Researcher: The target is KhpA, a bacterial RNA-binding protein, or possibly one domain of it. Its site spans helices, strands and loops, and the binder is an antibody Fv.

Target sequence: MKELLHYIVEFLVDSPKEIQITEVKGEGTLILELAVKPDDIGKVIGREGQTVRAIRTILNAASGNTGKRVVLEILE

Starting binder: VH: QVQLVQSGAEVKKPGSSVKVSCKVSGGNVKYFAVNWVRQAPGQGLEWMGRISLSYGTTNYAQKFQGRVTITADESTSTAYMELSSLRSEDTAVYYCARAPLTYGFAIWGQGTMVTVSS VL: DIQMTQSPSSLSASVGDRVTITCQASQDIFDFLNWYQHKPGKAPNLLISDADLLHTGVPSRFSGSGSGTHFTFTISSLQPEDIATYYCQHNLDYERVTFGQGTKLEIK

In silico complex, binder last:
């Protein structure tokens, strides 16, 4: 999950070397904490949140084999 | 575990200012945003503004623009909310809260009662 | 400038009842809607994030649904400790967050 998120975000941001992703495992959930440069936050969220909603959909579809629900949190 | 610990209750005169602190302890304080929310007696929750501790960027609710100043000291991991030109209707409990983007406010300070009276 | 309107403003119900509260947004907020429980003398407590995602440690009798402009919060079987005021809140525009006016829930 972490690697998938990193690949997606790499193509969205201007400063891919500033991408930081932390996994936090919970009961039945996997929390992905994403940090990017401030100027790149809007690129990850997208207009009316459309980009971040697409990312959540992909991550949850891909997590079907793990049985865990993926939670995406964007840090600032 | 992340905790938000706020400064103590205050009693203020109309026309003065109050500065409430919110110290962040535990967890990943490096990428932390603090939101300020108040509740006056008999009223609902009211968002006042936010600051990103790491980046120092701020946003204010329009109602409080010009009267509120939200700051942070990254070295002490502390956010501050200062409200100026106090009126009796500013009597409220003031909360700080942490939220990442795209998630709710999961972690709250204990609240600070500010009473504005003559 | 997104306004959040809750219904009802207050309600009274018996232990074991199904309770439903609604929240209406003045514009499409997709699923960027959160629900909080607030008891006197305590900080607000996050129950549901992203319209339907139950926060860790929250009892399963709480649930949320909806998207767009119309959202529903449900307590499947009301318990005595659920006496509180409940708030919806959008975070679509994280730079200008708005809470609903609240719904006061009492037990008969």
């Amino acid at each position: 999950m972490k690697e998938l998120l990193h690949y997606i975000v790499e193509f969205l941001v201007d400063s891919p070397k500033e991408i930081q992703i932390t996994e936090v495992k919970g009961e039945g959930t996997l929390i992905l904490e994403l940090a990017v440069k401030p100027d790149d936050i809007g690129k990850v969220i997208g207009r009316e949140g459309q980009t971040v909603r697409a990312i959540r959909t992909i991550l949850n579809a891909a997590s079907g084999n793990t049985g865990k629900r993926v939670v995406l949190e964007i840090l600032e | 575990q992340v905790q938000l610990v706020q400064s103590g209750a205050e009693v203020k005169k109309p026309g003065s200012s109050v500065k409430v602190s919110c110290k962040v302890s535990g967890g990943n304080v490096k990428y932390f945003a603090v939101n300020w929310v108040r509740q006056a007696p008999g009223q609902g929750l009211e968002w006042m503004g936010r600051i990103s501790l790491s980046y120092g960027t701020t946003n204010y609710a329009q109602k409080f623009q010009g009267r509120v100043t939200i700051t942070a000291d990254e070295s002490t991991s502390t956010a501050y909310m200062e409200l100026s030109s106090l009126r009796s209707e500013d009597t409220a409990v003031y909360y700080c809260a942490r939220a990442p983007l795209t998630y709710g406010f999961a972690i709250w300070g204990q609240g600070t009662m500010v009473t504005v009276s003559s | 400038d997104i306004q959040m309107t809750q219904s009802p403003s207050s309600l009274s119900a018996s232990v074991g009842d199904r309770v439903t509260i609604t929240c209406q947004a003045s514009q499409d907020i997709f699923d960027f809607l959160n629900w909080y429980q607030h008891k006197p003398g305590k900080a607000p407590n996050l129950l549901i994030s992203d319209a339907d995602l139950l926060h860790t440690g929250v009892p399963s009798r709480f649930s949320g649904s909806g998207s767009g402009t119309h959202f529903t919060f449900t307590i499947s079987s009301l318990q005595p400790e659920d006496i509180a005021t409940y708030y919806c809140q959008h975070n679509l525009d994280y730079e200008r967050v708005t809470f609903g006016q609240g719904t006061k829930l009492e037990i008969k």

Modeller: Structures and outcomes here are all computed, with nothing measured in a lab. Numbering is sequential along each chain; H: and L: mark the binder's heavy and light chains, and unprefixed residues are the target's. Each mutant is built on and compared with the reference, the best design so far.

Researcher: Does H:R50F with H:S52N leave binding unchanged?

Modeller: No, predicted binding drops sharply. In CDR-H2, H:Arg50 forms a salt bridge with Glu76 and H:Ser52 hydrogen-bonds to its backbone. Phenylalanine cannot pair with that charge, and the mutant has no reliable placement, though either edit could be responsible.

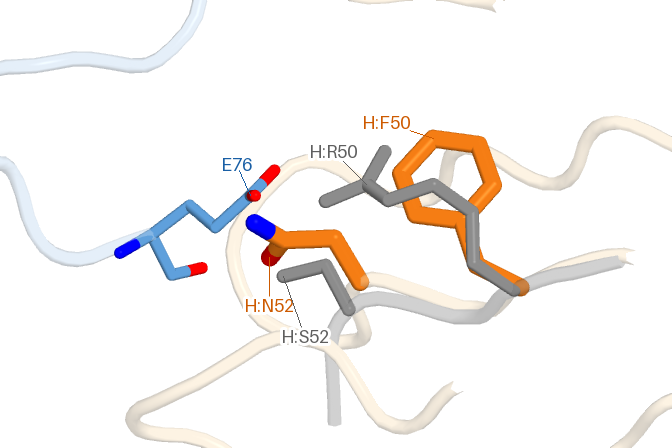
H:R50F and H:S52N overlaid on the reference pose near Glu76, with old side chains gray, new ones orange and target residues blue. The close-ups each come from a single predicted structure, whose polar contacts are dashed; only those that persist from model to model count as bonds in the text.

Researcher: Does L:F32Y reduce affinity for the target?

Modeller: Yes, predicted affinity falls greatly. L:Phe32 in CDR-L1 rests against Gly49 and Arg53. Adding just a hydroxyl leaves the pose uncertain, suggesting little tolerance for extra size or polarity there.

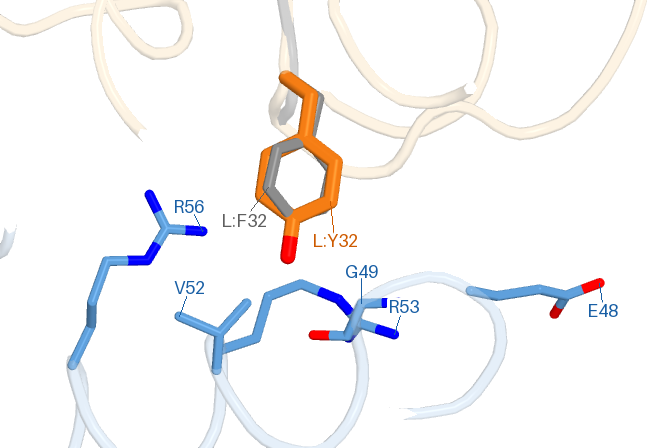
L:F32Y overlaid on the reference pose near Gly49, Val52 and Arg53.

Researcher: If the binder carried H:L101I, would binding get stronger?

Modeller: Yes, it is predicted to, and this becomes the reference. This CDR-H3 residue keeps its backbone hydrogen bond with Ile74 and its packing against Ile74 and Glu76, and now touches Ile45. Isoleucine branches nearer the backbone and may suit this strand-like pairing, so the added contact need not be the cause.

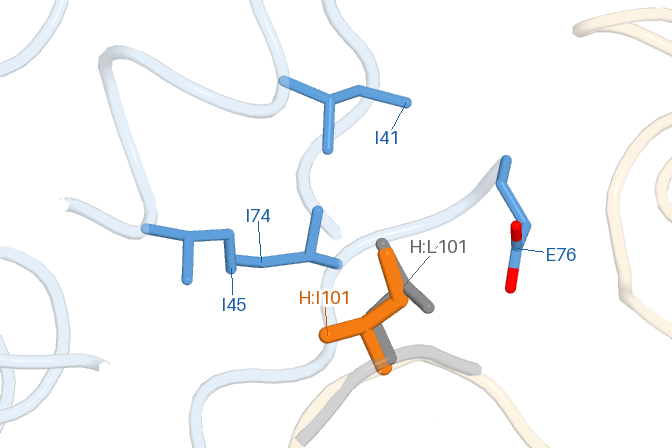
H:L101I among Ile41, Ile45, Ile74 and Glu76.

Researcher: How would you rate L:F30Y with L:T56F for affinity?

Modeller: Strongly negative, by prediction. In CDR-L1, L:Phe30 lies against Glu48 and Arg53, whereas tyrosine hydrogen-bonds to Glu48. In CDR-L2, L:Thr56 only grazes Thr29, whereas phenylalanine presses against Thr29 and Ile31. These plausible contacts don't explain the loss.

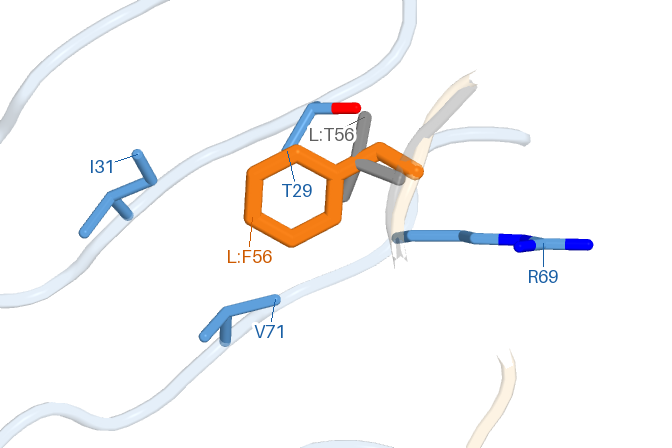
L:T56F near Thr29 and Ile31, with the reference binder overlaid on the new pose.

Researcher: Does L:D50E with L:L53I strengthen the binder's hold?

Modeller: Yes, the modelled hold strengthens, and both CDR-L2 edits enter the reference. L:Glu50 keeps aspartate's salt bridge with Arg56 and, being one carbon longer, also packs against it. L:Ile53 covers Arg69 and Val71 as leucine does. This mutant can't apportion the credit.

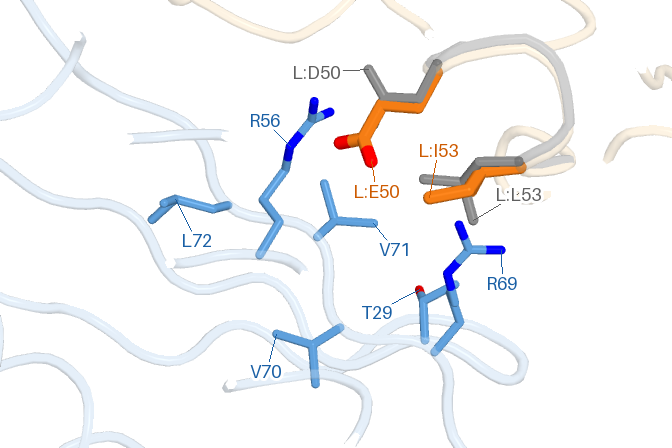
L:D50E and L:L53I near Arg56, Arg69 and Val71.

Researcher: Does L:F32H with L:D93Q leave binding unchanged?

Modeller: No, computed binding goes far down. L:Phe32 touches Gly49, Arg53 and Arg56 in this reference; histidine keeps only Arg53, adding a hydrogen bond to it. Neither residue at L:93 in CDR-L3 makes a lasting contact, but neighbouring L:Leu92 loses Glu48. The new bond apparently can't offset the lost packing.

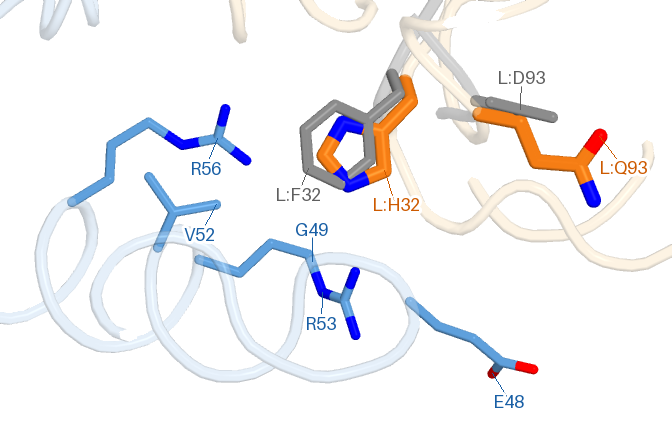
L:F32H and L:D93Q, with Glu48, Gly49, Arg53 and Arg56.

Researcher: Does H:Y55H with L:F30Y reduce affinity?

Modeller: No, predicted affinity stays about level, so the reference stands. In CDR-H2, H:Tyr55 contacts Pro38 and Ile41, and the smaller histidine keeps only Pro38. L:Tyr30 leans on Arg53 as phenylalanine does. Elsewhere H:Tyr31 gains Leu75 and H:Thr102 gains Ile74, perhaps compensating.

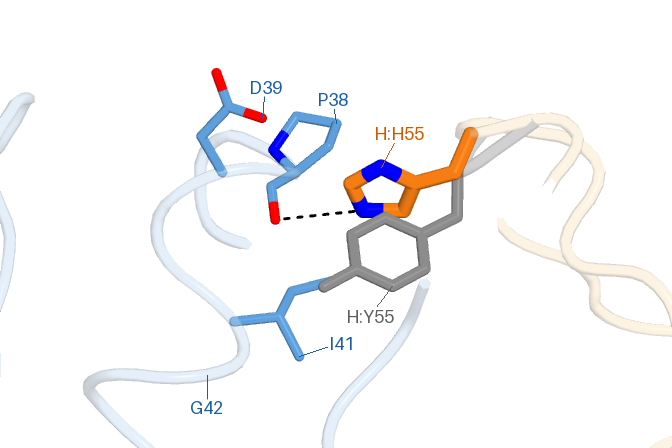
H:Y55H beside Pro38 and Ile41.

Researcher: If the binder carried L:F32H alone, would binding get stronger?

Modeller: No, it is expected to weaken greatly. Phenylalanine's packing on Gly49, Arg53 and Arg56 gives way to an unresolved pose. Histidine does harm without L:D93Q, consistent with this spot preferring a nonpolar ring.

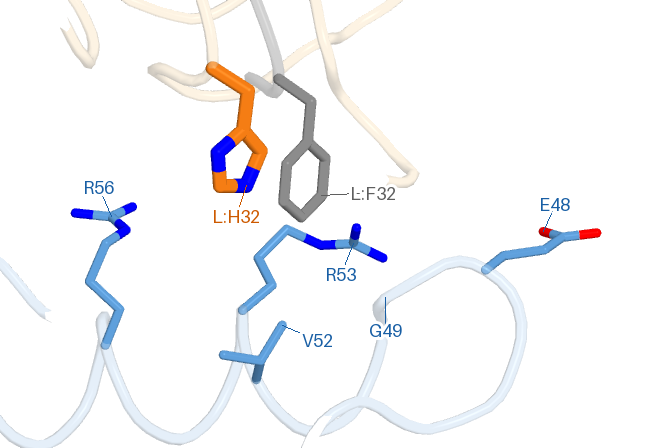
L:F32H near Gly49, Arg53 and Arg56.

Researcher: Is H:A33G with L:Y94D positive, negative or null for affinity?

Modeller: Very negative, most likely, going by the prediction. H:Ala33 in CDR-H1 sits against Glu76, which glycine hardly reaches. L:Tyr94 in CDR-L3 covers Ile45, while aspartate, a poor partner for a hydrophobic side chain, finds no stable contact. H:Tyr31 picks up Leu75, apparently too little to compensate.

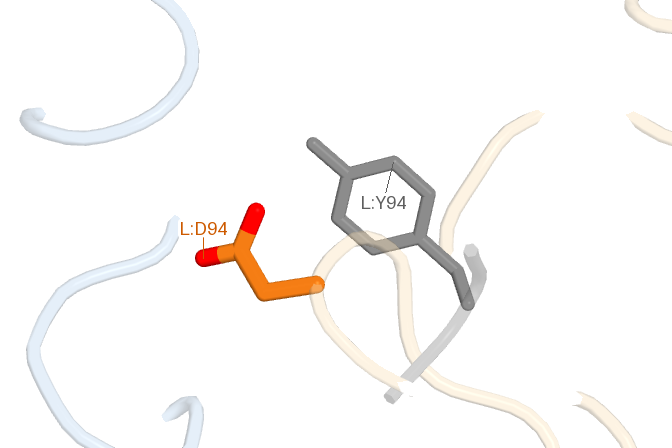
L:Y94D with the reference binder overlaid on the new pose, and no target residue close enough to draw.

Researcher: Does H:P100E with L:D31A strengthen the hold?

Modeller: No, predicted binding gets much weaker, with no trustworthy pose. H:Pro100 in CDR-H3 packs against Glu73, which could repel a glutamate. In CDR-L1, alanine removes the charge that L:Asp31 pairs with Arg56. Either or both could matter.

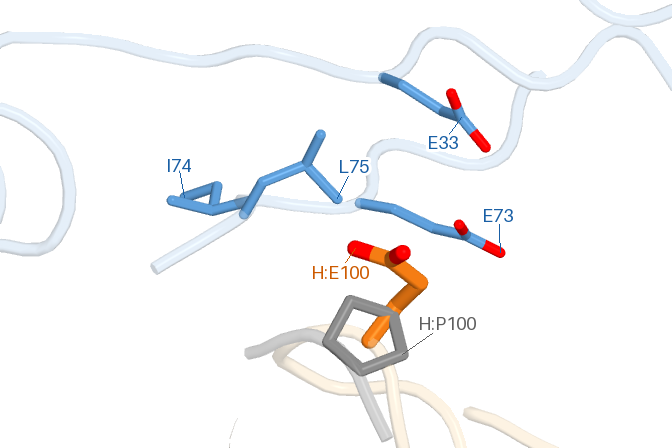
H:P100E overlaid on the reference pose near Glu73, Ile74 and Leu75.

Researcher: Does H:I101L with L:E50D leave binding unchanged?

Modeller: No, modelled binding falls steeply. L:Asp50 keeps the salt bridge but loses glutamate's packing on Arg56. H:Leu101 retains all of isoleucine's contacts, even Ile45, so any preference there is probably a subtler matter of shape. The contacts don't account for so large a drop.

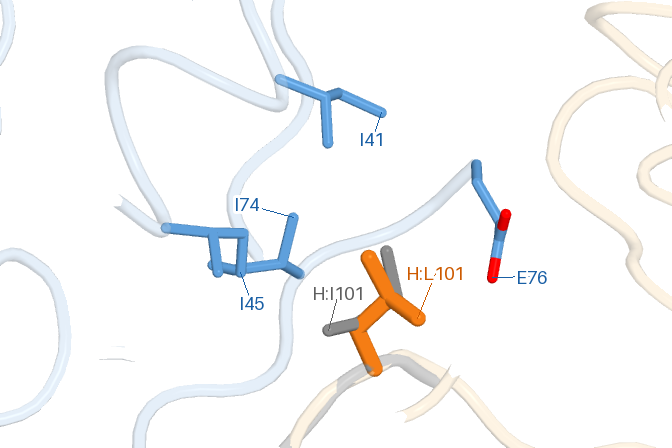
H:I101L among Ile41, Ile45, Ile74 and Glu76.

Researcher: Does H:Y55S with L:F30Y reduce affinity?

Modeller: No, it raises predicted affinity, and both edits join the reference. H:Ser55 gives up tyrosine's packing on Pro38 and Ile41, just brushing Pro38, while H:Tyr31 gains Ala35, Leu75 and Glu76. L:Tyr30 keeps Arg53 and hydrogen-bonds to Glu48. Since L:F30Y gives no gain alongside H:His55, a small residue there may let the binder settle better, though neither edit is isolated.

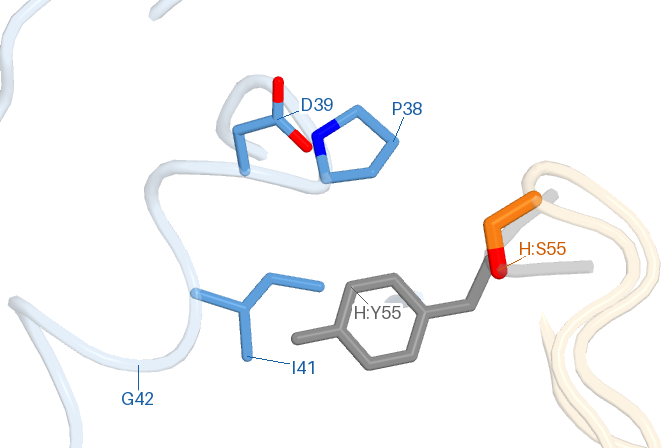
H:Y55S beside Pro38 and Ile41.

Researcher: If the binder carried H:I101L and H:Y103G, would binding get stronger?

Modeller: No, it is predicted to weaken. H:Leu101 keeps isoleucine's contacts and adds Ile41, but glycine removes the CDR-H3 ring that covers Val71. H:Ala33 and H:Ser52 lose Glu76, and H:Thr102 trades Val52 for Ile45. H:Tyr31 gains a backbone bond with Glu76 and H:Phe32 reaches Leu75, suggesting a shifted, less favorable fit.

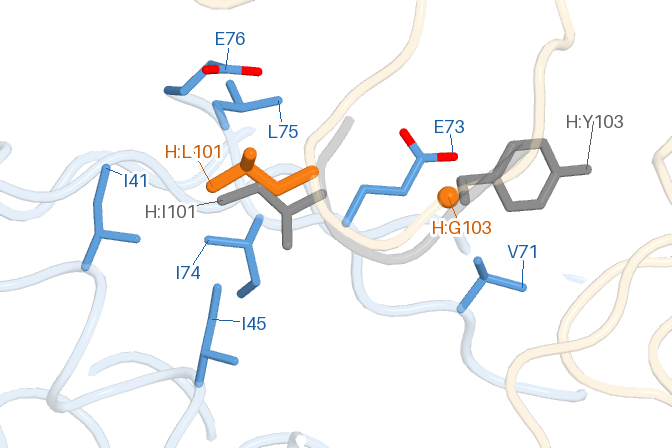
H:I101L and H:Y103G near Ile41, Ile45, Val71 and Ile74.

Researcher: How would you rate L:E50D alone?

Modeller: Negative, most likely, for predicted affinity. The salt bridge survives, but this residue's packing on Arg56 disappears, and L:Phe32 touching Arg56 doesn't make up for it. Glutamate's length seems to matter beyond its charge.

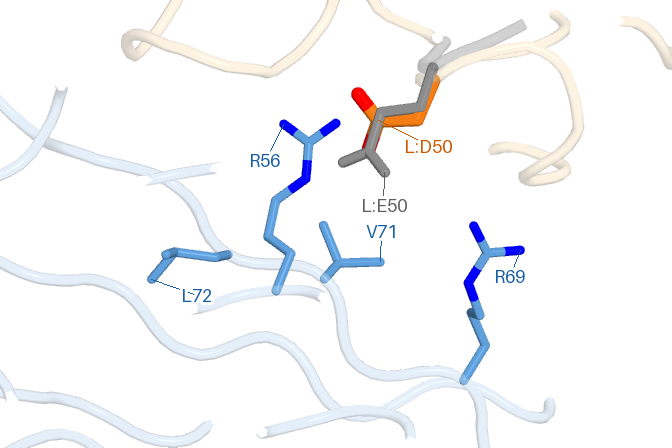
L:E50D near Arg56 and Arg69.

Researcher: Does L:Y30N with L:F32L strengthen the hold?

Modeller: No, computed binding is far weaker, and the pose becomes doubtful. L:Tyr30 bonds to Glu48 and leans on Arg53, while L:Phe32 covers Gly49, Val52 and Arg53. Replacing both rings probably strips a broad, flat contact surface, though the separate effects are unknown.

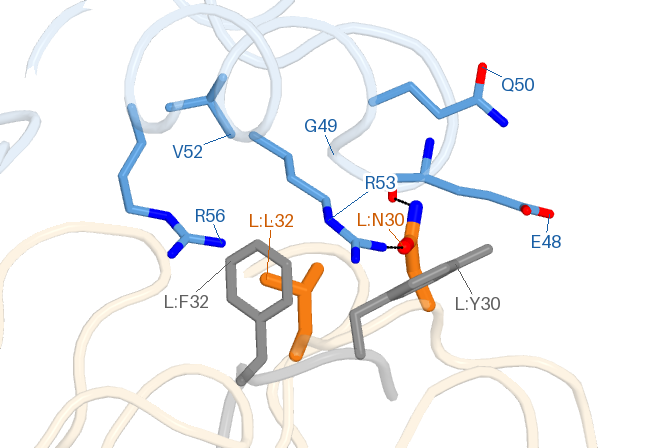
L:Y30N and L:F32L near Glu48, Gly49, Val52 and Arg53.

Researcher: Does L:Y30A with L:D52E leave binding unchanged?

Modeller: No, predicted binding goes down. L:Ala30 still touches Arg53 but loses the hydrogen bond to Glu48. In CDR-L2, L:Glu52 fails to keep aspartate's salt bridge with Arg69, so a longer acid doesn't suit every arginine. L:Ile53 also loses Val71, while L:Tyr94 gains Ile45.

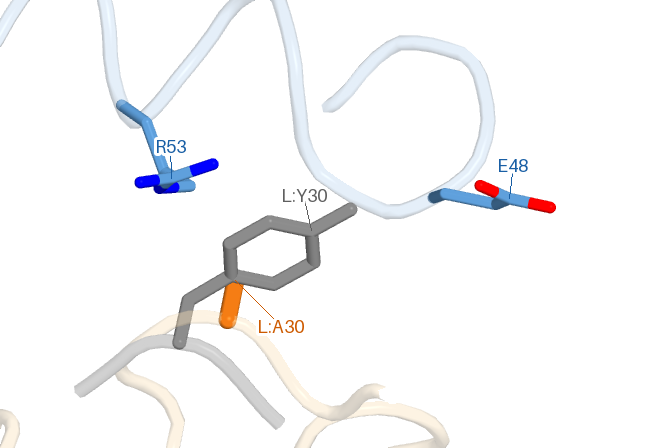
L:Y30A beside Glu48 and Arg53.

Researcher: Which design is best overall?

Modeller: The one carrying H:Y55S, H:L101I, L:F30Y, L:D50E and L:L53I. It is predicted to bind far better than the start, with a confidently modelled interface.

Final binder: VH: QVQLVQSGAEVKKPGSSVKVSCKVSGGNVKYFAVNWVRQAPGQGLEWMGRISLSSGTTNYAQKFQGRVTITADESTSTAYMELSSLRSEDTAVYYCARAPITYGFAIWGQGTMVTVSS VL: DIQMTQSPSSLSASVGDRVTITCQASQDIYDFLNWYQHKPGKAPNLLISEADILHTGVPSRFSGSGSGTHFTFTISSLQPEDIATYYCQHNLDYERVTFGQGTKLEIK

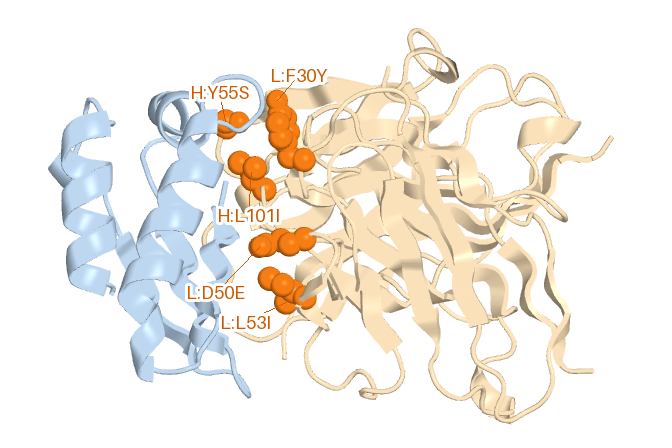
The final complex, with the target pale blue, the binder pale orange and side chains that differ from the start as orange spheres.

Researcher: What does this target want from a binder?

Modeller: The predictions favor CDR-H3 lying along the target's strand, with isoleucine at H:101 bonding to the Ile74 backbone, flanked by H:Pro100, H:Thr102 and an aromatic H:Tyr103 over Val71. Glu76 is held by positively charged H:Arg50 and the small hydroxyls of H:Ser52 and H:Ser54, with H:Tyr31 and H:Ala33 packing alongside.

On the light chain, they favor acids of the appropriate length: L:Asp31 and L:Glu50 for Arg56, and L:Asp52 for Arg69, beside hydrophobic L:Ile53. Phenylalanine suits L:32, while tyrosine at L:30 and serine at H:55 are favored as a pair.

They argue against tyrosine or histidine at L:32 and against shortening L:Glu50. Less certainly, because those edits come in pairs, they disfavor removing the charged partners of Glu76 and Arg56, placing an acid against Glu73 or Ile45, or stripping the rings from L:30 and H:103.